Nanobody design against a predicted ATPase from Bordetella

Target, a predicted Bordetella ATPase (possibly one domain of it): MSARDEFRKALILLDHGKLGCGEDTLKKAIDMAKQESDPVSLVQALVCLGDLFCETGRPAKARPLLAEALDEQQSCEAQYDDLLAEEFGRARQLCGEQGWAVR

Starting nanobody, numbered sequentially along the chain: QVQLQESGGGLVQAGGSLRLSCAASGSVSRMSSMGWYRQAPGKQREFVAISILSYTEYAGSVKGRFTISRDNAKNTVYLQMNSLEPEDTAVYYCNVSQGGTEYWGQGTQVTVSA

Folding the sequences together gives this model.
Amino acid sequence: MSARDEFRKALILLDHGKLGCGEDTLKKAIDMAKQESDPVSLVQALVCLGDLFCETGRPAKARPLLAEALDEQQSCEAQYDDLLAEEFGRARQLCGEQGWAVR
Amino acid sequence: QVQLQESGGGLVQAGGSLRLSCAASGSVSRMSSMGWYRQAPGKQREFVAISILSYTEYAGSVKGRFTISRDNAKNTVYLQMNSLEPEDTAVYYCNVSQGGTEYWGQGTQVTVSA
């Protein structure tokens, strides 16, 4: 099972209201994406989990995830800027709403 | 439970733009999906776009031309449709999945003339 498959599983769990299972599955997807060197799945899962933490009143847990996602933007080729534009934009928006410094 | 009302459809010439709106009758969690599907005459309903948390996905035929967005304070999802083609002619349906239950709007007609 790939990191992409795990991320899609997490979205299905969230869509069905299984928030705890969805959260745990996002954490697994992050770990798998790092193991697989899959930056697309990594950024998607990091930002999605960060967004989930913000939505559920746990913004302090979101901060490192969103920072890591934006660090990936600096490491990835420009081709990912279009593919992940919404994820990077959402990460910056969430950081701005919390008053966290980002570039 | 959740009632959905689409608006913004109409007749437009090819190359034009339309913005669809779908308002939900109650609060929709950002952890619940909101999305758009369409059905052309004589065809099966097909996926157009979906938004859940920070994730969005588009059907290949509309990627780059259509943009989904949400205003969570208004419990509303939008579909900005640019560079419209006659093949985009269809009834567009709003979809919300919340708590394991799917809700559908009645649809709004989009007609793109050559």
């Amino acid at each position: 099972m790939s990191a992409r498959d795990e991320f899609r599983k997490a979205l299905i769990l969230l869509d069905h209201g299984k928030l705890g299972c969805g959260e745990d599955t996002l954490k697994k997807a992050i770990d798998m994406a790092k193991q697989e060197s899959d930056p697309v799945s990594l950024v998607q899962a990091l930002v999605c989990l960060g967004d989930l933490f913000c939505e559920t009143g746990r913004p302090a847990k979101a901060r490192p995830l969103l920072a890591e996602a934006l660090d990936e933007q600096q490491s990835c080729e420009a081709q990912y800027d279009d593919l992940l534009a919404e994820e990077f934009g959402r990460a910056r928006q969430l950081c701005g709403e919390q008053g966290w410094a980002v570039r | 439970q959740v009632q959905l009302q689409e608006s913004g459809g109409g007749l437009v010439q090819a190359g034009g733009s339309l913005r669809l709106s779908c308002a939900a009758s109650g609060s929709v969690s950002r952890m619940s999906s909101m999305g758009w599907y369409r059905q052309a005459p004589g065809k099966q309903r097909e996926f157009v776009a979906i938004s859940i948390l920070s994730y969005t996905e588009y059907a290949g035929s509309v990627k780059g031309r259509f943009t989904i967005s949400r205003d969570n304070a208004k419990n509303t999802v939008y579909l900005q449709m640019n560079s419209l083609e006659p093949e985009d002619t269809a009834v567009y349906y709003c979809n919300v999945s919340q708590g394991g239950t799917e809700y559908w709007g009645q649809g709004t007609q989009v007609t793109v003339s050559a």

All structures and effects on binding here were computed, so they are plausible estimates rather than measurements.

Trial 1. G100L replaced a glycine in the binder's CDR3 that only grazed target D15 and H16. With this edit, the binder was predicted to bind more loosely than the current lead, which was the starting design. The variant could not be placed reliably on the target, leaving its contacts unknown. A greasy side chain may have been poorly suited to these polar neighbours.

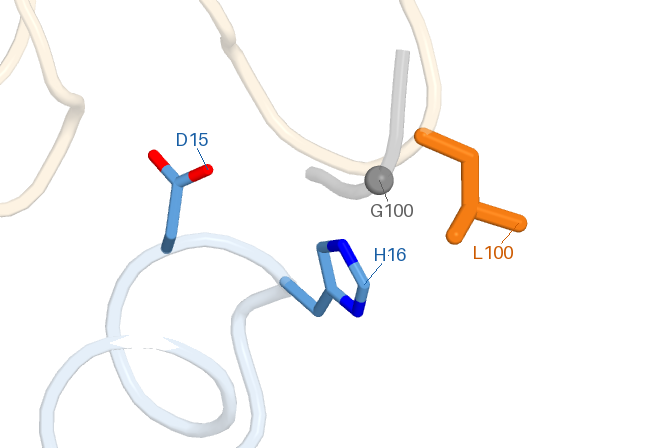
G100L near target D15 and H16, with the old side chain in gray, the new one in orange and target residues in blue. The close-ups each come from a single predicted structure, whose polar contacts are dashed; only those that persist from model to model count as bonds in the text.

Trial 2. S54G removed a CDR2 serine side chain. The serine lay against target V47 and R90, hydrogen-bonded to the backbone of target C48, and used its own backbone to bond to target D51. Introducing S54G lowered the predicted affinity. No dependable pose emerged. Glycine has no hydroxyl and makes a loop more flexible, and either change could have weakened this anchor.

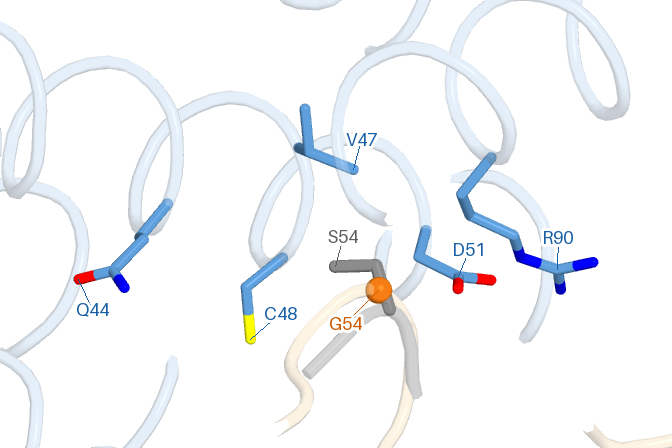
S54G with target Q44, V47, C48, D51 and R90.

Trial 3. L53A shortened the neighbouring CDR2 leucine, which rested on target C48, D51 and L52. The variant was predicted to underperform the current lead. Its position on the target was uncertain, but alanine's single methyl group probably left much of the leucine's space unfilled.

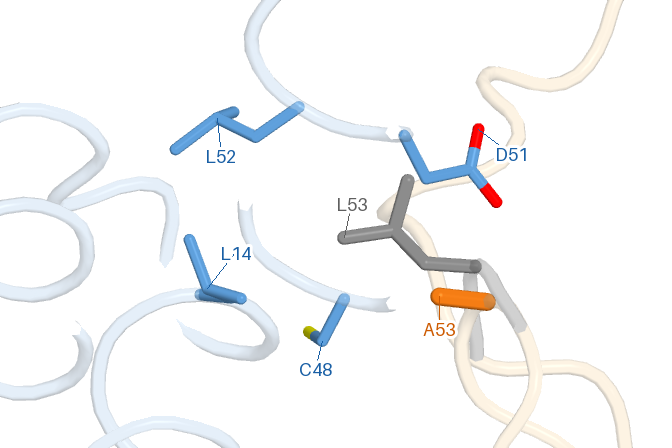
L53A with target L14, C48, D51 and L52.

Trial 4. Y58S exchanged a CDR2 tyrosine, in marginal contact with target E86, for a small polar residue. The edited binder was expected to bind about as tightly as the current lead, which stayed in place. S58 made no consistent contact, and binder T56 stopped packing against target E86. The ring apparently contributed little at this edge of the interface.

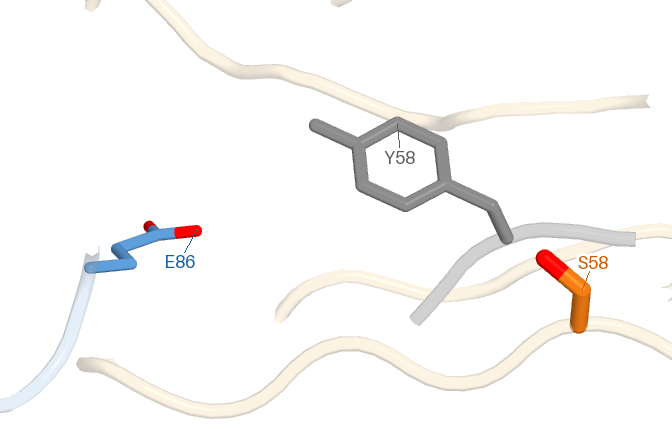
Y58S beside target E86.

Trial 5. R30Y altered a CDR1 arginine that formed a salt bridge with target D51 and lay against target E55, while also sitting near the like charge of target R90. Introducing the tyrosine reduced the computed affinity. The model gave no trustworthy binding position. Losing a positive charge beside the acidic residues probably cost more than was gained by easing repulsion from target R90.

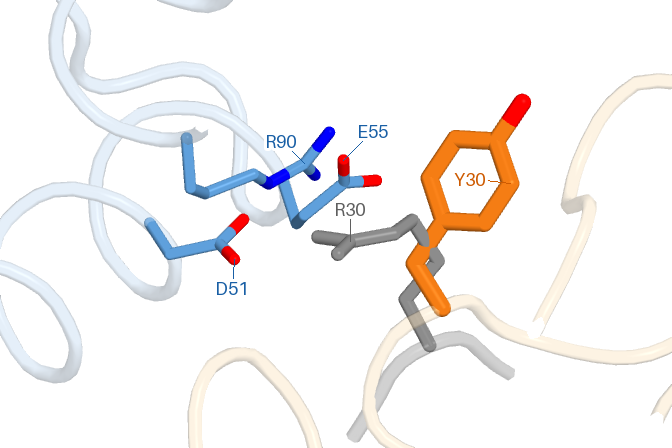
R30Y with target D51, E55 and R90.

Trial 6. L53S put a polar residue in place of the CDR2 leucine that contacted target C48, D51 and L52. Against the current lead, it fell short in the prediction. The pose was again unresolved. Serine is both small and hydrophilic, so it was unlikely to replace leucine's packing on the target's cysteine and leucine.

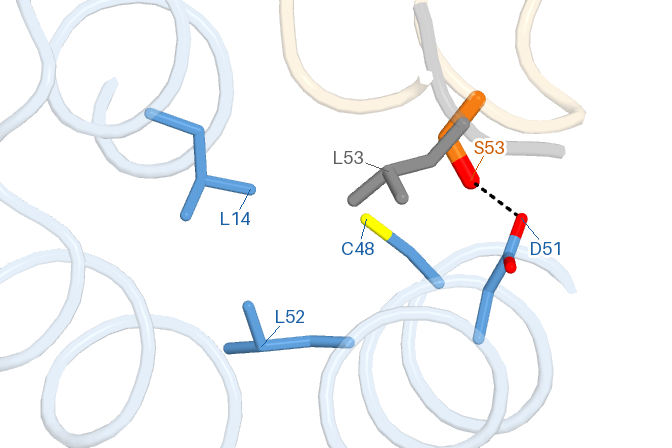
L53S with target L14, C48, D51 and L52.

Trial 7. L53I swapped the same leucine, seated on target C48, D51 and L52, for its isomer. This binder was predicted to hold the target more loosely, and it could not be docked with any certainty. Isoleucine keeps the size and hydrophobicity of leucine but branches closer to the backbone. Together with the alanine and serine variants, this suggested that the site needed leucine's shape as well as its bulk.

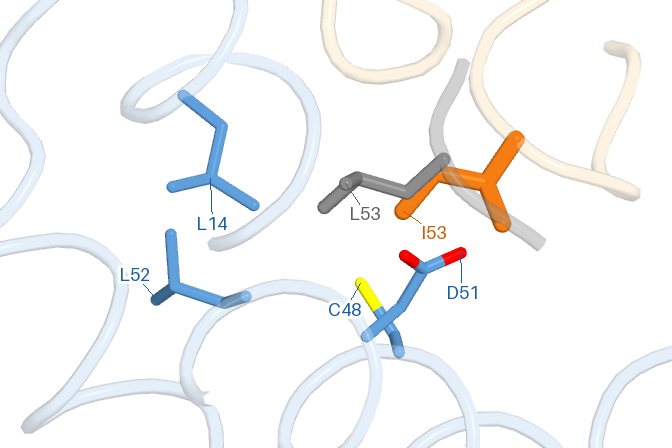
L53I with target L14, C48, D51 and L52.

Trial 8. G100H returned to the CDR3 glycine at the fringe of target D15 and H16. Introducing histidine left the predicted affinity about the same, and the edit was not kept. H100 found no lasting partner, while binder S54 traded its hydrogen bond to the target C48 backbone for one to target D51. Since histidine was tolerated, size alone seemed not to explain the result with leucine.

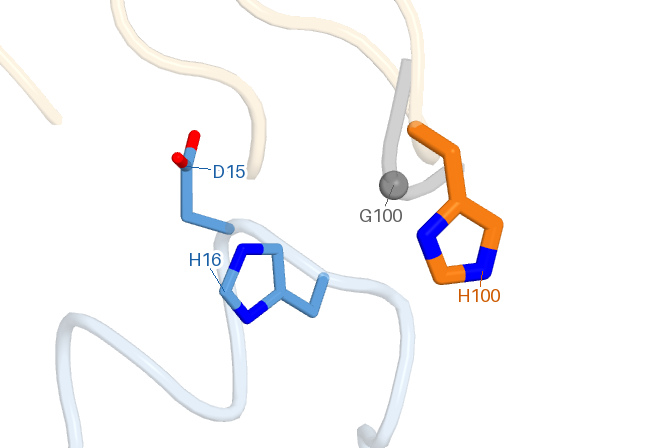
G100H near target D15 and H16.

Trial 9. Y58H placed a smaller ring at the CDR2 position where tyrosine brushed target E86. The variant roughly matched the current lead in the prediction and did not replace it. Like serine, histidine had no persistent contact with the target, which supported the view that this position was peripheral.

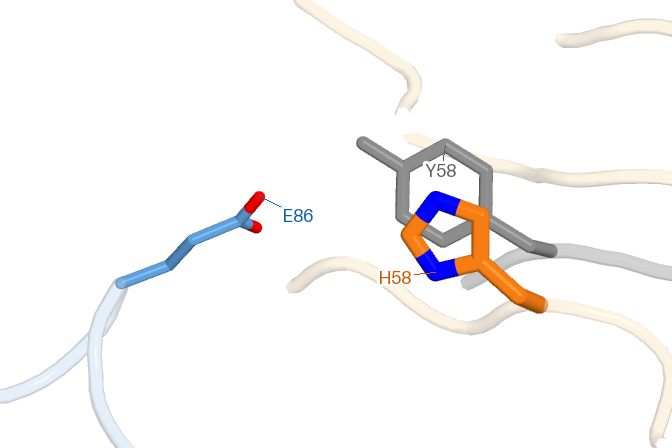
Y58H beside target E86.

Trial 10. I52Q changed a CDR2 isoleucine that leaned on target D15. The edited binder was predicted to bind more tightly and became the current lead. Q52 packed against target L11 and hydrogen-bonded to its backbone, and binder G99 gained a main-chain bond to the main chain of target D15. Binder M31 lost contact with target T56, and binder S33 lost a hydrogen bond to target D15. The gain plausibly came from replacing a hydrophobic group beside an acid with an amide that could bond to the target helix.

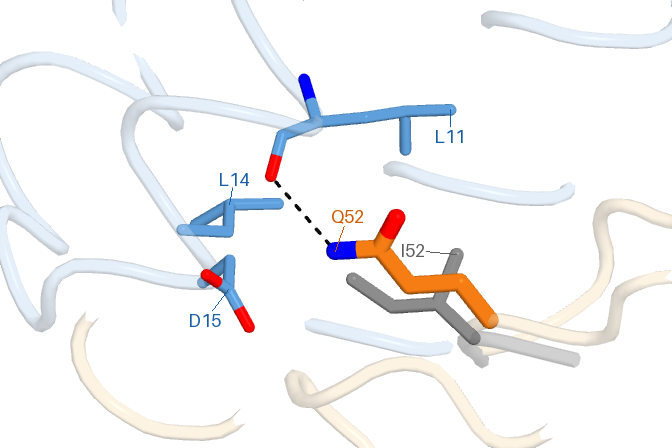
I52Q with target L11, L14 and D15.

Trial 11. R30W replaced the CDR1 arginine, which in the current lead formed salt bridges with both target D51 and E55. Introducing tryptophan lowered the modelled affinity. W30 packed against target L52, E55 and T56, but the salt bridges were gone. Binder M31 also came away from target L52, and binder L53 and S54 lost contacts with target D51. As with tyrosine, an aromatic ring appeared to be a poor substitute for the charge.

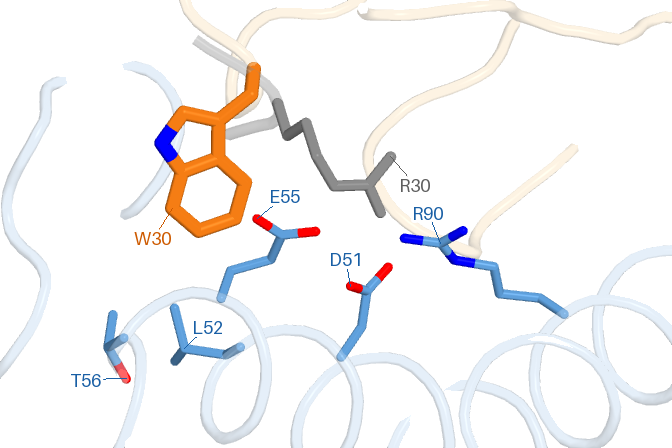
R30W with target D51, L52, E55, T56 and R90.

Trial 12. S32G removed the side chain of a CDR1 serine that had only slight contact with target D15. Its predicted standing was level with the current lead, so serine was retained. G32 was just as loosely associated with target D15, suggesting that the hydroxyl had been doing little in this design.

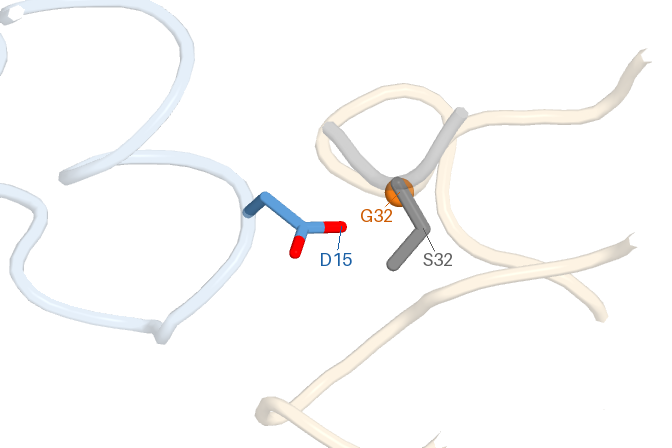
S32G near target D15.

Trial 13. Q98R introduced a positive charge in CDR3, where glutamine skimmed target D15. With it, the binder was expected to bind more tightly, and it became the current lead, now carrying I52Q+Q98R. R98 itself still hardly reached target D15, although binder S32 gained a hydrogen bond to that residue. The arginine's own contacts did not explain the gain. Longer-range attraction to the acidic surface or a small shift in the loops may have contributed.

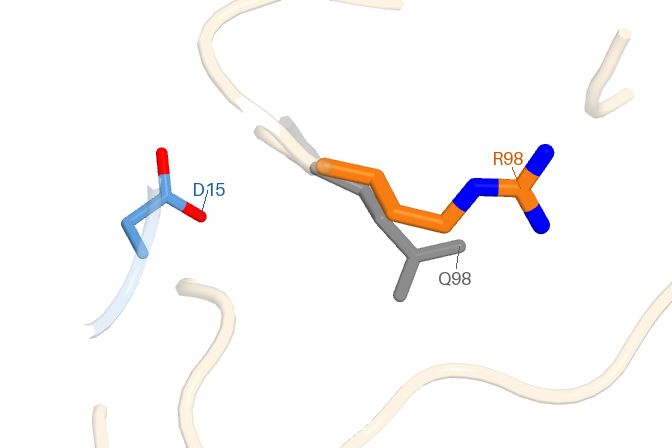
Q98R near target D15.

Trial 14. S54N enlarged the CDR2 serine that packed against target V47 and R90 and hydrogen-bonded to target C48 and D51. Introducing asparagine cut the predicted affinity sharply. N54 still lay against target V47 and R90, but neither hydrogen bond survived. With glycine also disfavored, the site seemed to call for a side chain that was both polar and short enough to fit close against the helix.

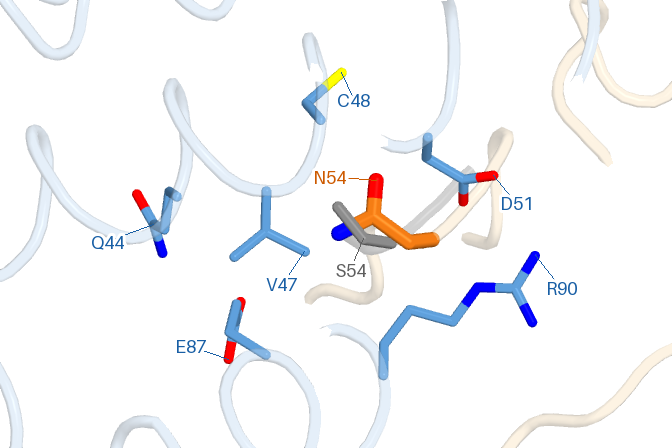
S54N with target Q44, V47, C48, D51, E87 and R90.

Trial 15. G99Y added a large ring to the CDR3 glycine whose main chain bonded to that of target D15. The variant was computed to underperform the current lead. Y99 kept the bond and added packing against target H16 and G17, while binder S32 lost its hydrogen bond to target D15. The extra contact did not translate into a better design, perhaps because the loop relied on glycine's conformational freedom.

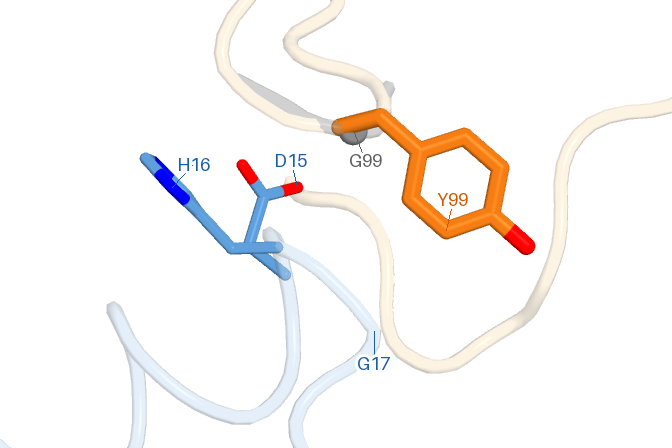
G99Y with target D15, H16 and G17.

Trial 16. Y55D substituted an acid for the CDR2 tyrosine that lay across target F7, L11 and Q44. This binder was predicted to bind far more loosely. No reliable arrangement of the complex was found. The likely cause was the loss of aromatic packing on a largely hydrophobic patch, compounded by the cost of burying a charge there.

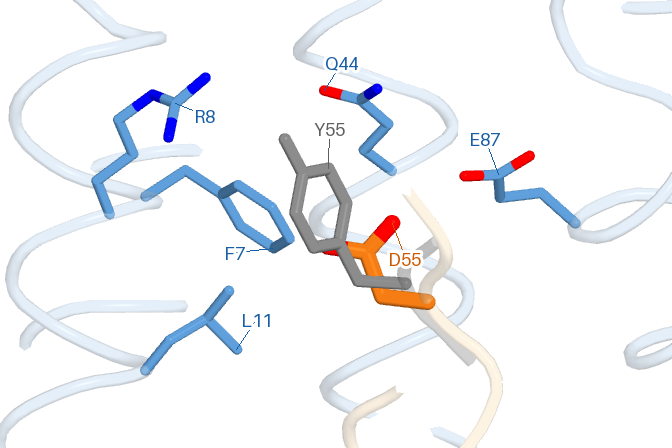
Y55D, laid onto the earlier design's pose, with target F7, R8, L11, Q44 and E87.

Trial 17. G100I changed the CDR3 glycine whose backbone, in the current lead, hydrogen-bonded to target D15. Introducing isoleucine decreased the expected affinity. I100 lost that bond and only just reached target H16. Binder S32 also lost its bond to target D15, while binder S33 gained bonds to it. Leucine and isoleucine had both fared worse than glycine where histidine had not, albeit in different leads, which suggested that aliphatic side chains suited this polar edge poorly.

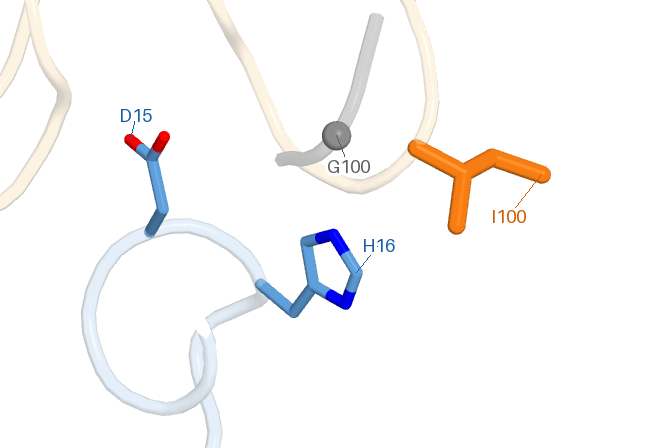
G100I near target D15 and H16.

Trial 18. M31I replaced a CDR1 methionine nestled among target L14, L19, L52 and E55. The variant was predicted to outperform the current lead and took its place. I31 contacted the same residues, while binder S29 and the backbone of binder R30 gained hydrogen bonds to target E55. Bonds around target D15 rearranged, with binder S33 gaining one through its backbone, S32 losing its bond and G100 bonding to the main chain instead of the side chain. The stiffer isoleucine may have steadied CDR1 while preserving the hydrophobic packing.

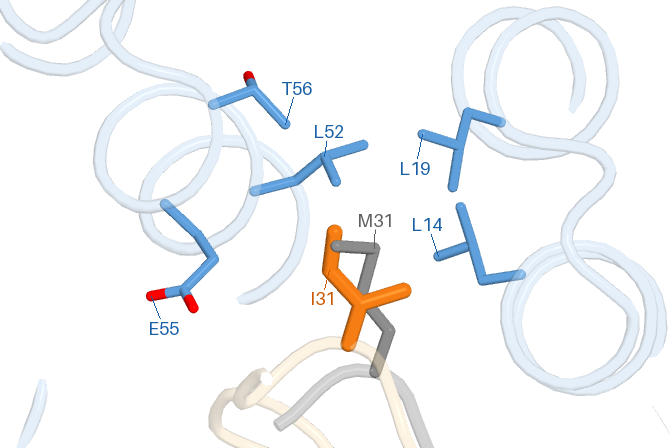
M31I with target L14, L19, L52, E55 and T56.

The best design overall carried M31I+I52Q+Q98R. It was predicted to bind far better than the starting nanobody, with moderate confidence in the modelled interface.

Final sequence: QVQLQESGGGLVQAGGSLRLSCAASGSVSRISSMGWYRQAPGKQREFVAISQLSYTEYAGSVKGRFTISRDNAKNTVYLQMNSLEPEDTAVYYCNVSRGGTEYWGQGTQVTVSA

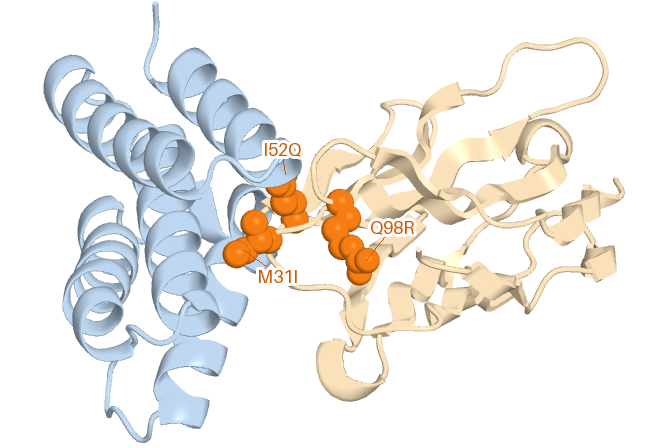
The final complex, with the target in pale blue, the binder in pale orange and the side chains that differ from the start as orange spheres.

On this mostly helical face of the target, the predictions favored well-fitted hydrophobic residues supported by polar contacts. In the binder's CDR2, they favored leucine at 53 against target C48 and L52, a small hydroxyl at 54 beside target C48 and D51, and an aromatic ring at 55 over target F7 and L11. Glutamine at binder position 52 added a bond to the target L11 backbone. In CDR1, they favored a positive charge at 30 facing target D51 and E55, and isoleucine at 31 among the target's leucines.

Target D15 was a hub for hydrogen bonds from binder S33, S97 and the backbones of G99 and G100. Nearby, the predictions favored keeping those glycines and placing arginine at binder position 98, though the arginine's role remained unclear. Binder positions 32 and 58 tolerated the substitutions tried. The changes to avoid, by these predictions, were above all asparagine at 54 and an acid at 55, followed by glycine at 54, smaller or differently branched residues at 53, aromatics at 30 or 99, and bulky aliphatic residues at 100.